# A helical minibinder against a DUF3800 domain-containing protein

The surface this binder covers is a patch of strands and neighbouring loops on a DUF3800 domain-containing protein from Streptomycetaceae. Leucines give it a greasy character, with polar and acidic side chains alongside.

Target sequence: MGMVMFVDETTSGDRGAGWGIEIAEERLALRELIRRRVFQEVAEYNARTPGVFQGLVQPEDTERVLNGYALRTPRRIDPEAQSELALKAFAGNGFLVLVGERQVTGLDEEIEPALGTEVTFLKLVPLVGG

The starting binder, 91 residues long: MDDIERLRKLAERDPAYRDLVEQIIEELKRNFTPEEEEFIIEALEFIAEYVEKGIPISLYFLSLFLMAIKTGDEEYRQRFLRQKREYEEAQ

Predicted starting complex, target first:
């Protein structure tokens, strides 16, 4: 396989530049794809000076800031717990996952990441203050 | 029946659509150019027809509609139109 590009997007029209993750499998479930993304971003955060977590979903005991989530107390993030939060957010439609232009709706749905495949995480931004 | 009312019925049938439909309805209260209104009318008629027929439409498709009307960006309009074409070809 090869490098799969992850791109973040919001319903406000914000779209990130993207970043790559290497996937050796010809097929994997969406659940595993999400888990790998989360483990990567947690590992990168935990390896650095504590500060702002720039990941897919909000960790517990954090405050949303311009470029991520600020922890109230400095700590390492548990990648397993963070992965479960991300899967729960997906199940509740907190974000959609697109492979190319096709929405993948099931956590057990298998994805065939081809070379140059773009996976978009589209965050659904709720109404502010109702 | 009003096309917006059919959109509300989609949200009533499936809670997963509720927030997105509410955002679309709120956004439609803005002023639009005649060109934007033409796009909106055609898009709403298409969506309403599928809701009436009970043919599933994805959260992604509705998200593209919201993004197109919210931003005015031709890129989201074109992405919406490509998805719409796929729905049409699947019939």
């Amino acid at each position: 396989m090869g490098m799969v590009m992850f791109v973040d997007e919001t319903t406000s029209g914000d779209r990130g530049a993207g970043w790559g993750i290497e996937i050796a499998e010809e097929r994997l479930a969406l659940r595993e794809l999400i888990r790998r993304r989360v483990f990567q971003e947690v590992a990168e955060y935990n390896a650095r000076t504590p500060g702002v977590f720039q990941g897919l979903v909000q960790p517990e005991d954090t405050e949303r800031v311009l470029n991520g989530y600020a922890l109230r107390t400095p700590r390492r993030i548990d990648p397993e717990a963070q992965s479960e939060l991300a899967l729960k957010a997906f199940a509740g439609n907190g974000f959609l996952v697109l492979v190319g232009e096709r929405q993948v709706t099931g956590l057990d749905e298998e994805i065939e990441p081809a070379l140059g495949t773009e996976v978009t995480f589209l965050k659904l931004v709720p109404l502010v203050g109702g | 029946m009003d096309d917006i009312e059919r959109l509300r019925k989609l949200a009533e049938r499936d809670p997963a659509y509720r927030d997105l439909v509410e955002q679309i309805i709120e956004e439609l209260k803005r002023n639009f150019t005649p060109e934007e209104e033409e796009f909106i009318i055609e898009a709403l008629e298409f969506i309403a027809e599928y809701v009436e027929k009970g043919i599933p439409i994805s959260l992604y498709f509705l998200s593209l509609f919201l993004m197109a009307i919210k931003t005015g960006d031709e890129e989201y309009r074109q992405r919406f139109l490509r998805q719409k074409r796929e729905y049409e070809e699947a019939q």

At the start, binder helix 4 lays L59, Y60 and M67 against the target's strand leucines. Helix 5 reaches target E9 and E101, while helix 2 meets the target loop around V125 and L127. All structures and binding changes here come from a model's computed assessment of each variant, not from measurement.

## Helix 4 and its neighbours

Step 1. Binder S63 grazes target T11, L96, L122 and L124, and binder K70 brushes target T11 and S12. What follows from S63A with K70R?

Prediction: The modelled interface improves, and both edits are carried forward. R70 hydrogen-bonds to the backbone and side chain of target T11, A63 stays lightly against target L122 and L124, and binder L20 now rests on L124. Arginine's several hydrogen-bond donors plausibly suit this polar loop, though the two edits share the credit.

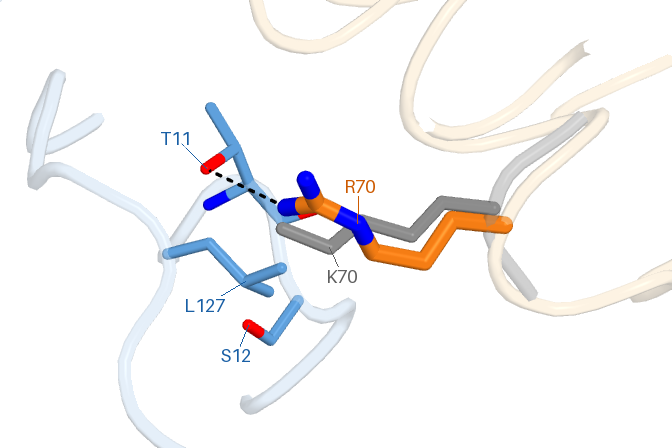
K70R beside target T11, S12 and L127, with the old side chain in gray, the new in orange and target residues in blue. These views use one predicted model apiece and draw its polar contacts as dashes; the text follows the consensus of the predictions, so the two can differ.

Step 2. Binder Y60 lies against target L98, Q103 and L122, and binder M67 against target E9, T11 and L122. How do Y60V and M67K fare?

Prediction: The modelled interface deteriorates sharply, and the binder has no dependable placement. Valine probably cannot span the surface that tyrosine covers, and lysine brings a charge next to a target leucine.

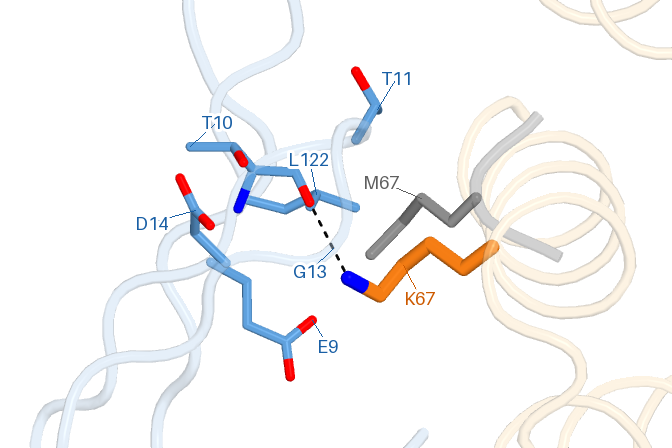
M67K among target E9, T11 and L122.

Step 3. Y60R replaces the same ring over target L98 and L122. R79M replaces a helix 5 arginine that forms a salt bridge with target E9 near the like-charged target R15. What is the net effect?

Prediction: The pair is predicted to diminish binding greatly, leaving no trustworthy pose. Any relief of repulsion seems outweighed by losing the salt bridge, putting a charge on the leucines, or both.

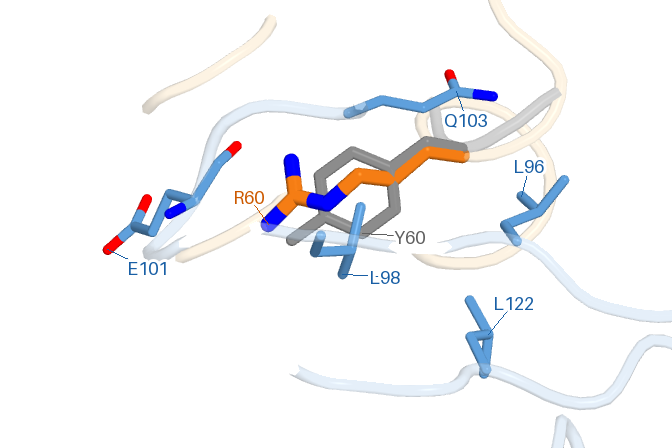
Y60R overlaid on the earlier design's pose, near target L98, Q103 and L122.

Step 4. On binder helix 2, L20 leans on target L124, while binder R79 pairs with target E9. What happens with two aromatic replacements, L20F and R79Y?

Prediction: Expected binding falls steeply, and the model cannot settle on a complex. Tyrosine lacks the charge to complement E9, and phenylalanine may crowd L124; either could be responsible.

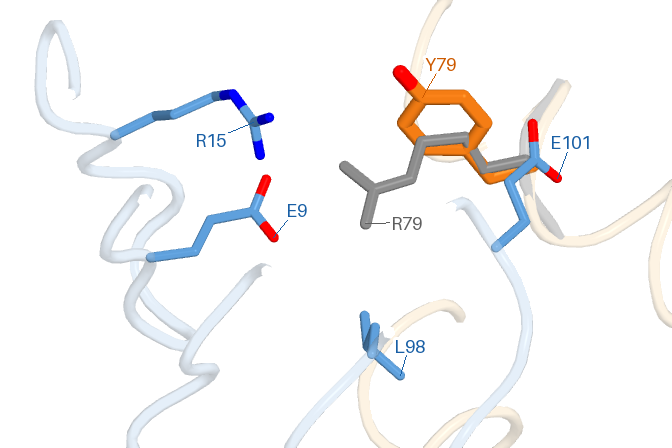
R79Y overlaid on the earlier design's pose, near target E9, R15, L98 and E101.

Step 5. Binder Q23, in helix 2, now only skims target T11 and V125 through L127, and binder loop residue S58 skims target Q103. What do Q23W and S58A do?

Prediction: The modelled interface holds about level, and the edits are not kept. W23 lies against target L124, V125 and P126, and binder R70 gains a hydrogen bond to the V125 backbone. Binder E86 also comes near target E101, so repulsion between acids may offset the added contact.

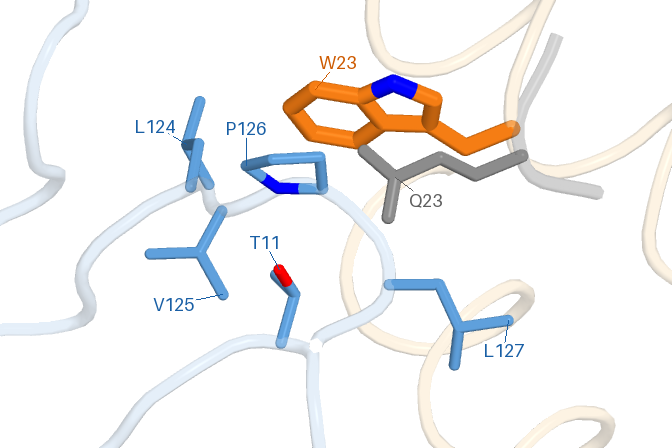
Q23W beside target L124, V125, P126 and L127.

## The strand leucines and the T11 loop

Step 6. Binder L59 sits against target N93 and L96, and binder M67 against target E9, T11 and L122. How does the design respond to L59F and M67Q?

Prediction: The modelled interface deteriorates badly, with no reliable arrangement of the chains. Glutamine is close to methionine in length but polar, which may suit L122 poorly, and a rigid ring may not fit leucine's place.

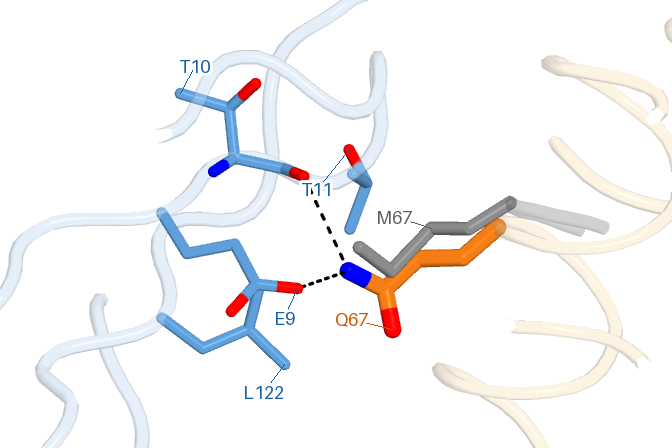
M67Q among target E9, T10, T11 and L122.

Step 7. Along binder helix 4, Y60 covers target L98, Q103 and L122, L66 presses on target T11, and R70 hydrogen-bonds to that threonine. What comes of Y60N, L66F and R70T?

Prediction: Together they are predicted to diminish binding severely, and the pose becomes uncertain. Asparagine and threonine are probably too short to reach their predecessors' partners, while the ring at 66 cannot be judged separately.

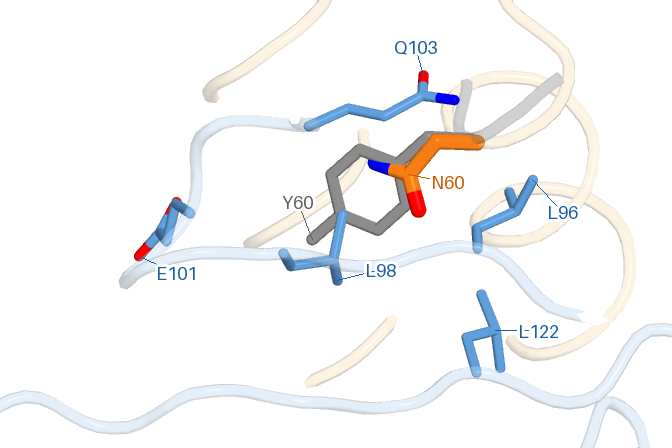
Y60N overlaid on the earlier design's pose, near target L98, Q103 and L122.

Step 8. M67K changes the methionine touching target E9, T11 and L122, and Q83N shortens a helix 5 glutamine that hydrogen-bonds to the backbone of target E101. Where does this leave the design?

Prediction: Computed binding is far weaker, with no convincing pose. Lysine might seem a natural partner for E9, yet this variant suffers even with Y60 intact. That suggests position 67 needs hydrophobic packing, although the shorter reach at 83 could also matter.

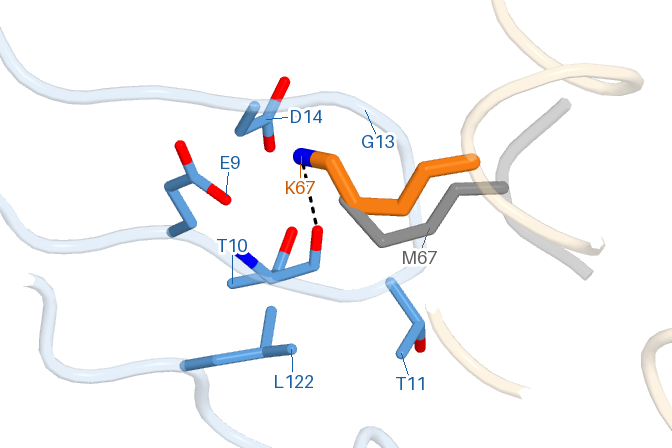
M67K near target E9, T11, D14 and L122.

Step 9. Binder Q23 lightly meets target T11 and the V125 loop, and binder L59 contacts target N93 and L96. What about Q23H with L59M?

Prediction: The modelled interface deteriorates. H23 hydrogen-bonds to the backbone of target V125 and rests on P126, while M59 keeps leucine's partners, so the contacts do not explain the decline.

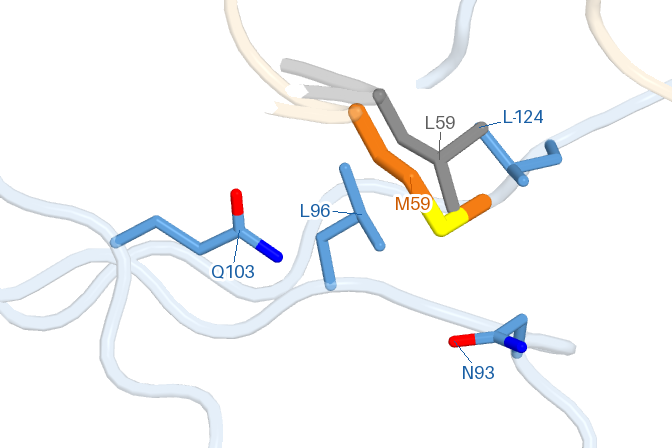
L59M beside target N93, L96, Q103 and L124.

Step 10. Binder R70 hydrogen-bonds to target T11, whereas binder D73, in a loop, and Y87, in helix 5, have no lasting target partners. What results from R70P, D73K and Y87A?

Prediction: A large loss of binding is predicted. None of the new residues holds on to the target, so the bonds from position 70 are gone. Proline, which lacks a backbone amide hydrogen, may also distort helix 4.

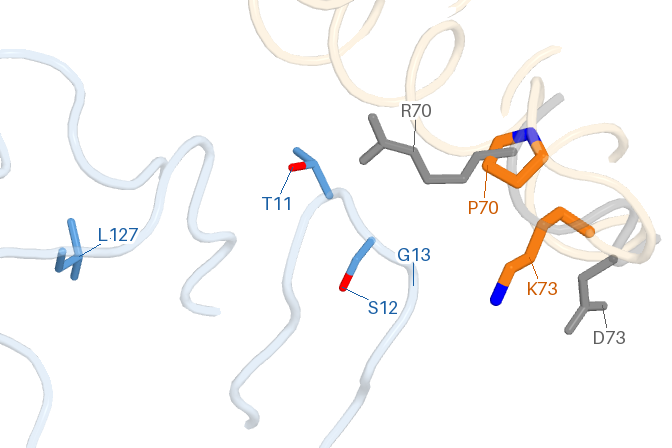
R70P and D73K with target T11, S12, G13 and L127.

## Around the glutamates E9 and E101

Step 11. Binder L20 touches target L124, and binder L66 touches target T11. On helix 5, Y76 lies against target E9 and G13, hydrogen-bonding to E9 and the G13 backbone. How do L20D, L66F and Y76F turn out?

Prediction: The modelled interface deteriorates drastically, and no secure pose emerges. Aspartate is a likely mismatch for greasy L124, and the ring at 66 may crowd T11. F76 lacks tyrosine's hydroxyl, but this step cannot show whether that matters.

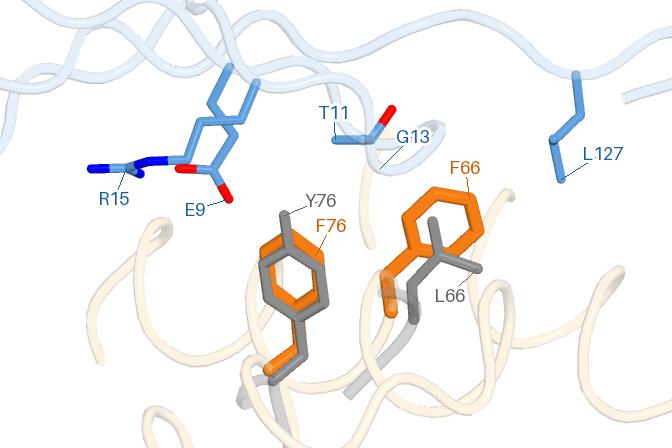
Y76F and L66F with target E9, T11 and G13.

Step 12. Binder Q23 brushes the target's V125 loop, M67 contacts target E9, T11 and L122, and R82 on helix 5 forms a salt bridge with target E101. What is the effect of Q23I, M67R and R82H?

Prediction: The set is predicted to diminish binding heavily, with the binder's position unresolved. Arginine at 67 probably shares lysine's difficulty beside L122, and histidine, short and mostly neutral, is unlikely to preserve the salt bridge.

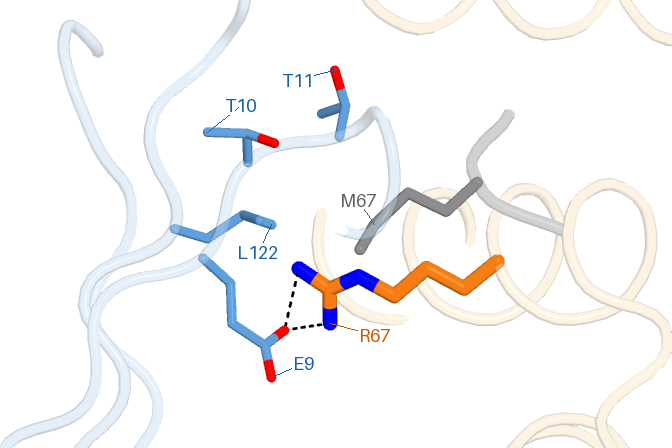
M67R among target E9, T10, T11 and L122.

Step 13. Q23V alters the same light contact with the target's V125 loop, Y60Q replaces the ring on target L98, Q103 and L122, and R82K changes the partner of target E101. How does this combination do?

Prediction: Modelled binding drops a long way, and the docking is unreliable. Lysine at least preserves the charge at 82, so suspicion falls on the lost ring, although Y60 has not been edited alone.

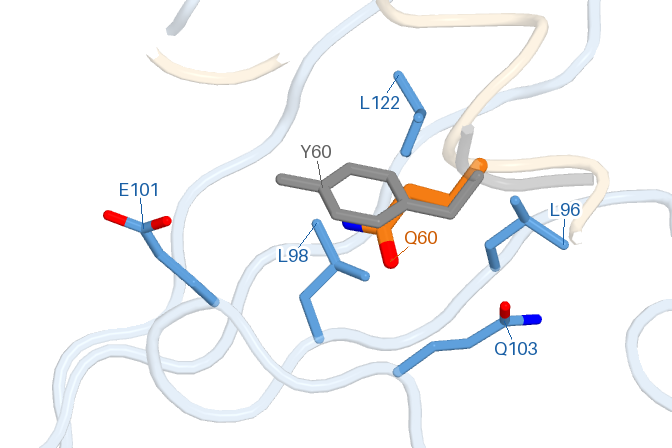
Y60Q overlaid on the earlier design's pose, near target L98, E101, Q103 and L122.

Step 14. Binder R13, in helix 1, and D19, in helix 2, make no consistent target contact, while Y76 hydrogen-bonds to target E9 and the G13 backbone. What do R13L, D19N and Y76H bring?

Prediction: They are predicted to boost binding, and all three join the best design so far. H76 only grazes target E9 and G13, N19 brushes target V125 and P126, and L13 finds no regular partner. Binder Y60 gains a hydrogen bond to the backbone of target E101. A smaller residue at 76 may let the binder settle differently, but no single edit can claim the gain.

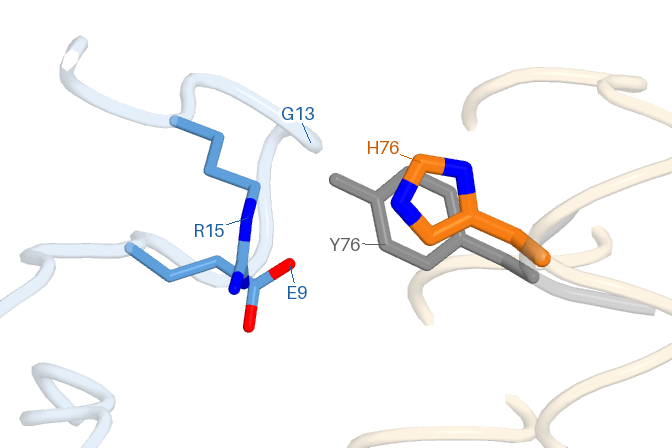
Y76H beside target E9, G13 and R15.

## The rim and the polar loops

Step 15. Binder E12, Y50 and E86, in helices 1, 3 and 5, have no persistent contact with the target. What changes with E12D, Y50W and E86A?

Prediction: Expected binding is essentially unchanged, and the edits are left behind. The replacements do not engage the target either, which probably explains the indifference.

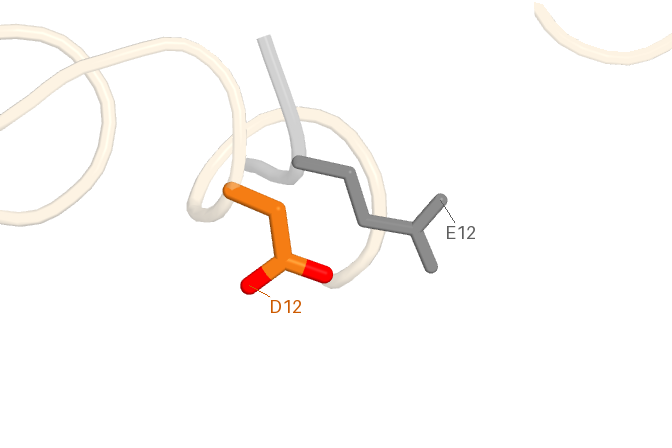
E12D, with no target residue close enough to be drawn.

Step 16. Binder A16, in helix 2, nestles against target N93, and binder S58 just reaches target Q103. How do the longer side chains of A16R and S58Q fare?

Prediction: The modelled interface deteriorates. R16 merely skims N93, and Q58 makes no more of Q103 than serine does. Binder Y60 and R70 lose their hydrogen bonds to the backbones of target E101 and T11, suggesting that bulk at the rim nudges the whole binder.

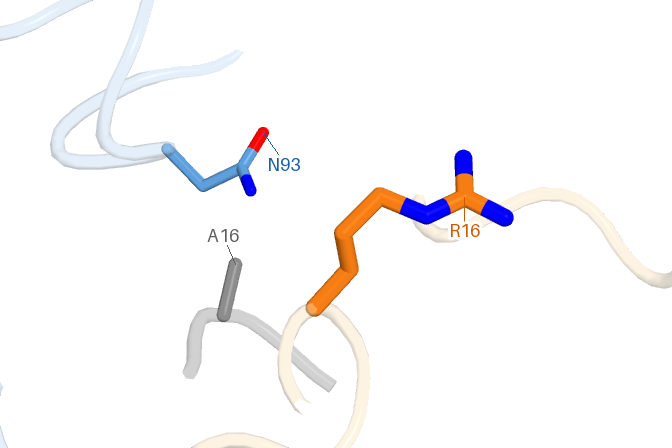
A16R beside target N93, with the old binder overlaid on the new pose.

Step 17. Binder N19 brushes target V125 and P126, H76 brushes target E9 and G13, and R70 bonds to target T11 while resting on S12. What happens when R70A accompanies the reversions N19D and H76Y?

Prediction: The trio is predicted to diminish binding. Y76 recovers its hydrogen bonds to E9 and G13, but D19 and A70 have no stable partners. Binder Y60 also loses its bond to target E101, and binder L66 its packing on T11. Tyrosine's restored bonds apparently cannot cover these losses.

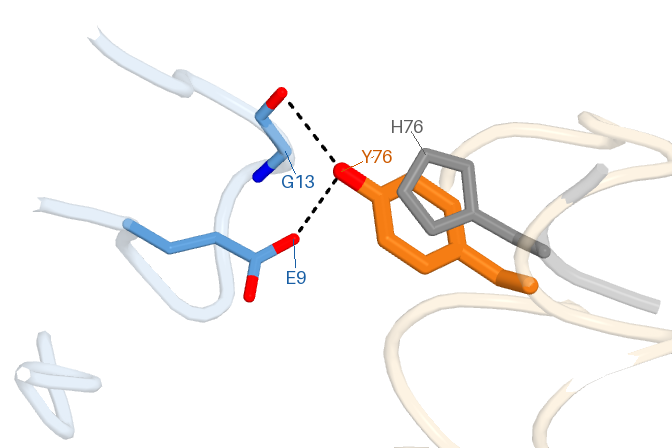
H76Y beside target E9 and G13.

Step 18. N19D and H76Y again replace the light contacts near target V125 and E9, while R70I puts a branched hydrophobe in place of the arginine bonded to target T11. What is the result?

Prediction: Against the best design so far, the modelled interface deteriorates. I70 rests on target S12, Y76 regains its bonds, and binder Q23 bonds to the V125 backbone, but the same Y60 and L66 contacts disappear. Packing at 70 seems a poor substitute for hydrogen bonding, though the reversions may contribute.

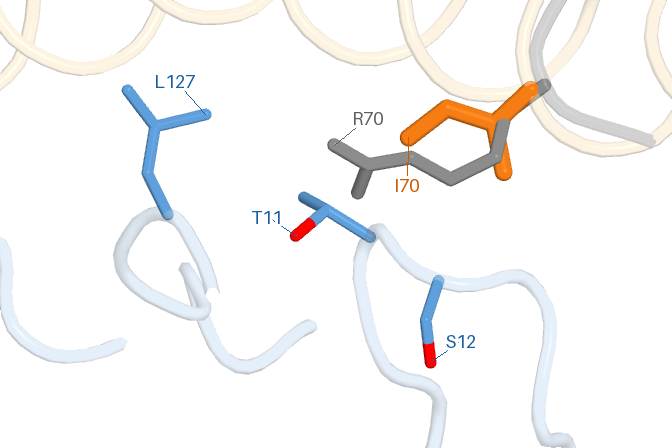
R70I beside target T11, S12 and L127.

## The interface as a whole

The best design overall comes from step 14 and carries R13L, D19N, S63A, K70R and Y76H. Its modelled interface is confidently placed and far better than that of the start.

Its sequence: MDDIERLRKLAELDPAYRNLVEQIIEELKRNFTPEEEEFIIEALEFIAEYVEKGIPISLYFLALFLMAIRTGDEEHRQRFLRQKREYEEAQ

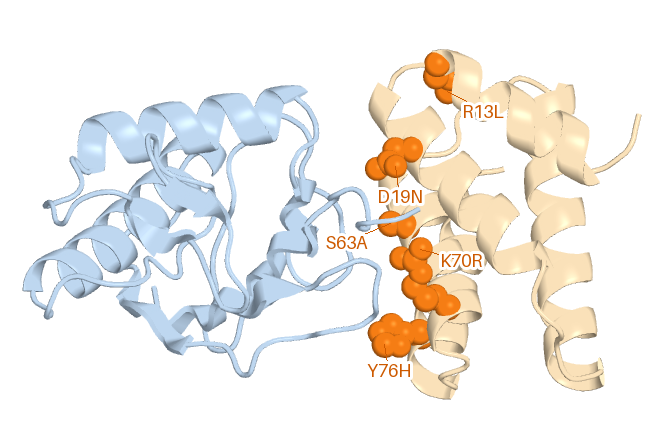
The whole final complex, with the target in pale blue, the binder in pale orange and side chains that differ from the start as orange spheres.

The predictions favor a hydrophobic face on binder helix 4: leucine at 59 against target N93 and L96, tyrosine at 60 across target L98, Q103 and L122, and methionine at 67 between target E9, T11 and L122. Every variant that alters these positions fares worse, though always with other edits present. At the target's T11 loop, the preference is for leucine at 66 and a hydrogen-bonding arginine at 70.

Around that face, the predictions favor keeping binder R79 and R82 opposite target E9 and E101, Q83 within reach of the E101 backbone, and a small residue at 16 beside target N93. Alanine at 63 and histidine at 76 are accommodated, and tyrosine's hydrogen bonds at 76 appear dispensable. They argue against small, charged or amide side chains at 60, polar or charged ones at 67, giving up the arginine at 70, and extra bulk at 16, 59 or 66.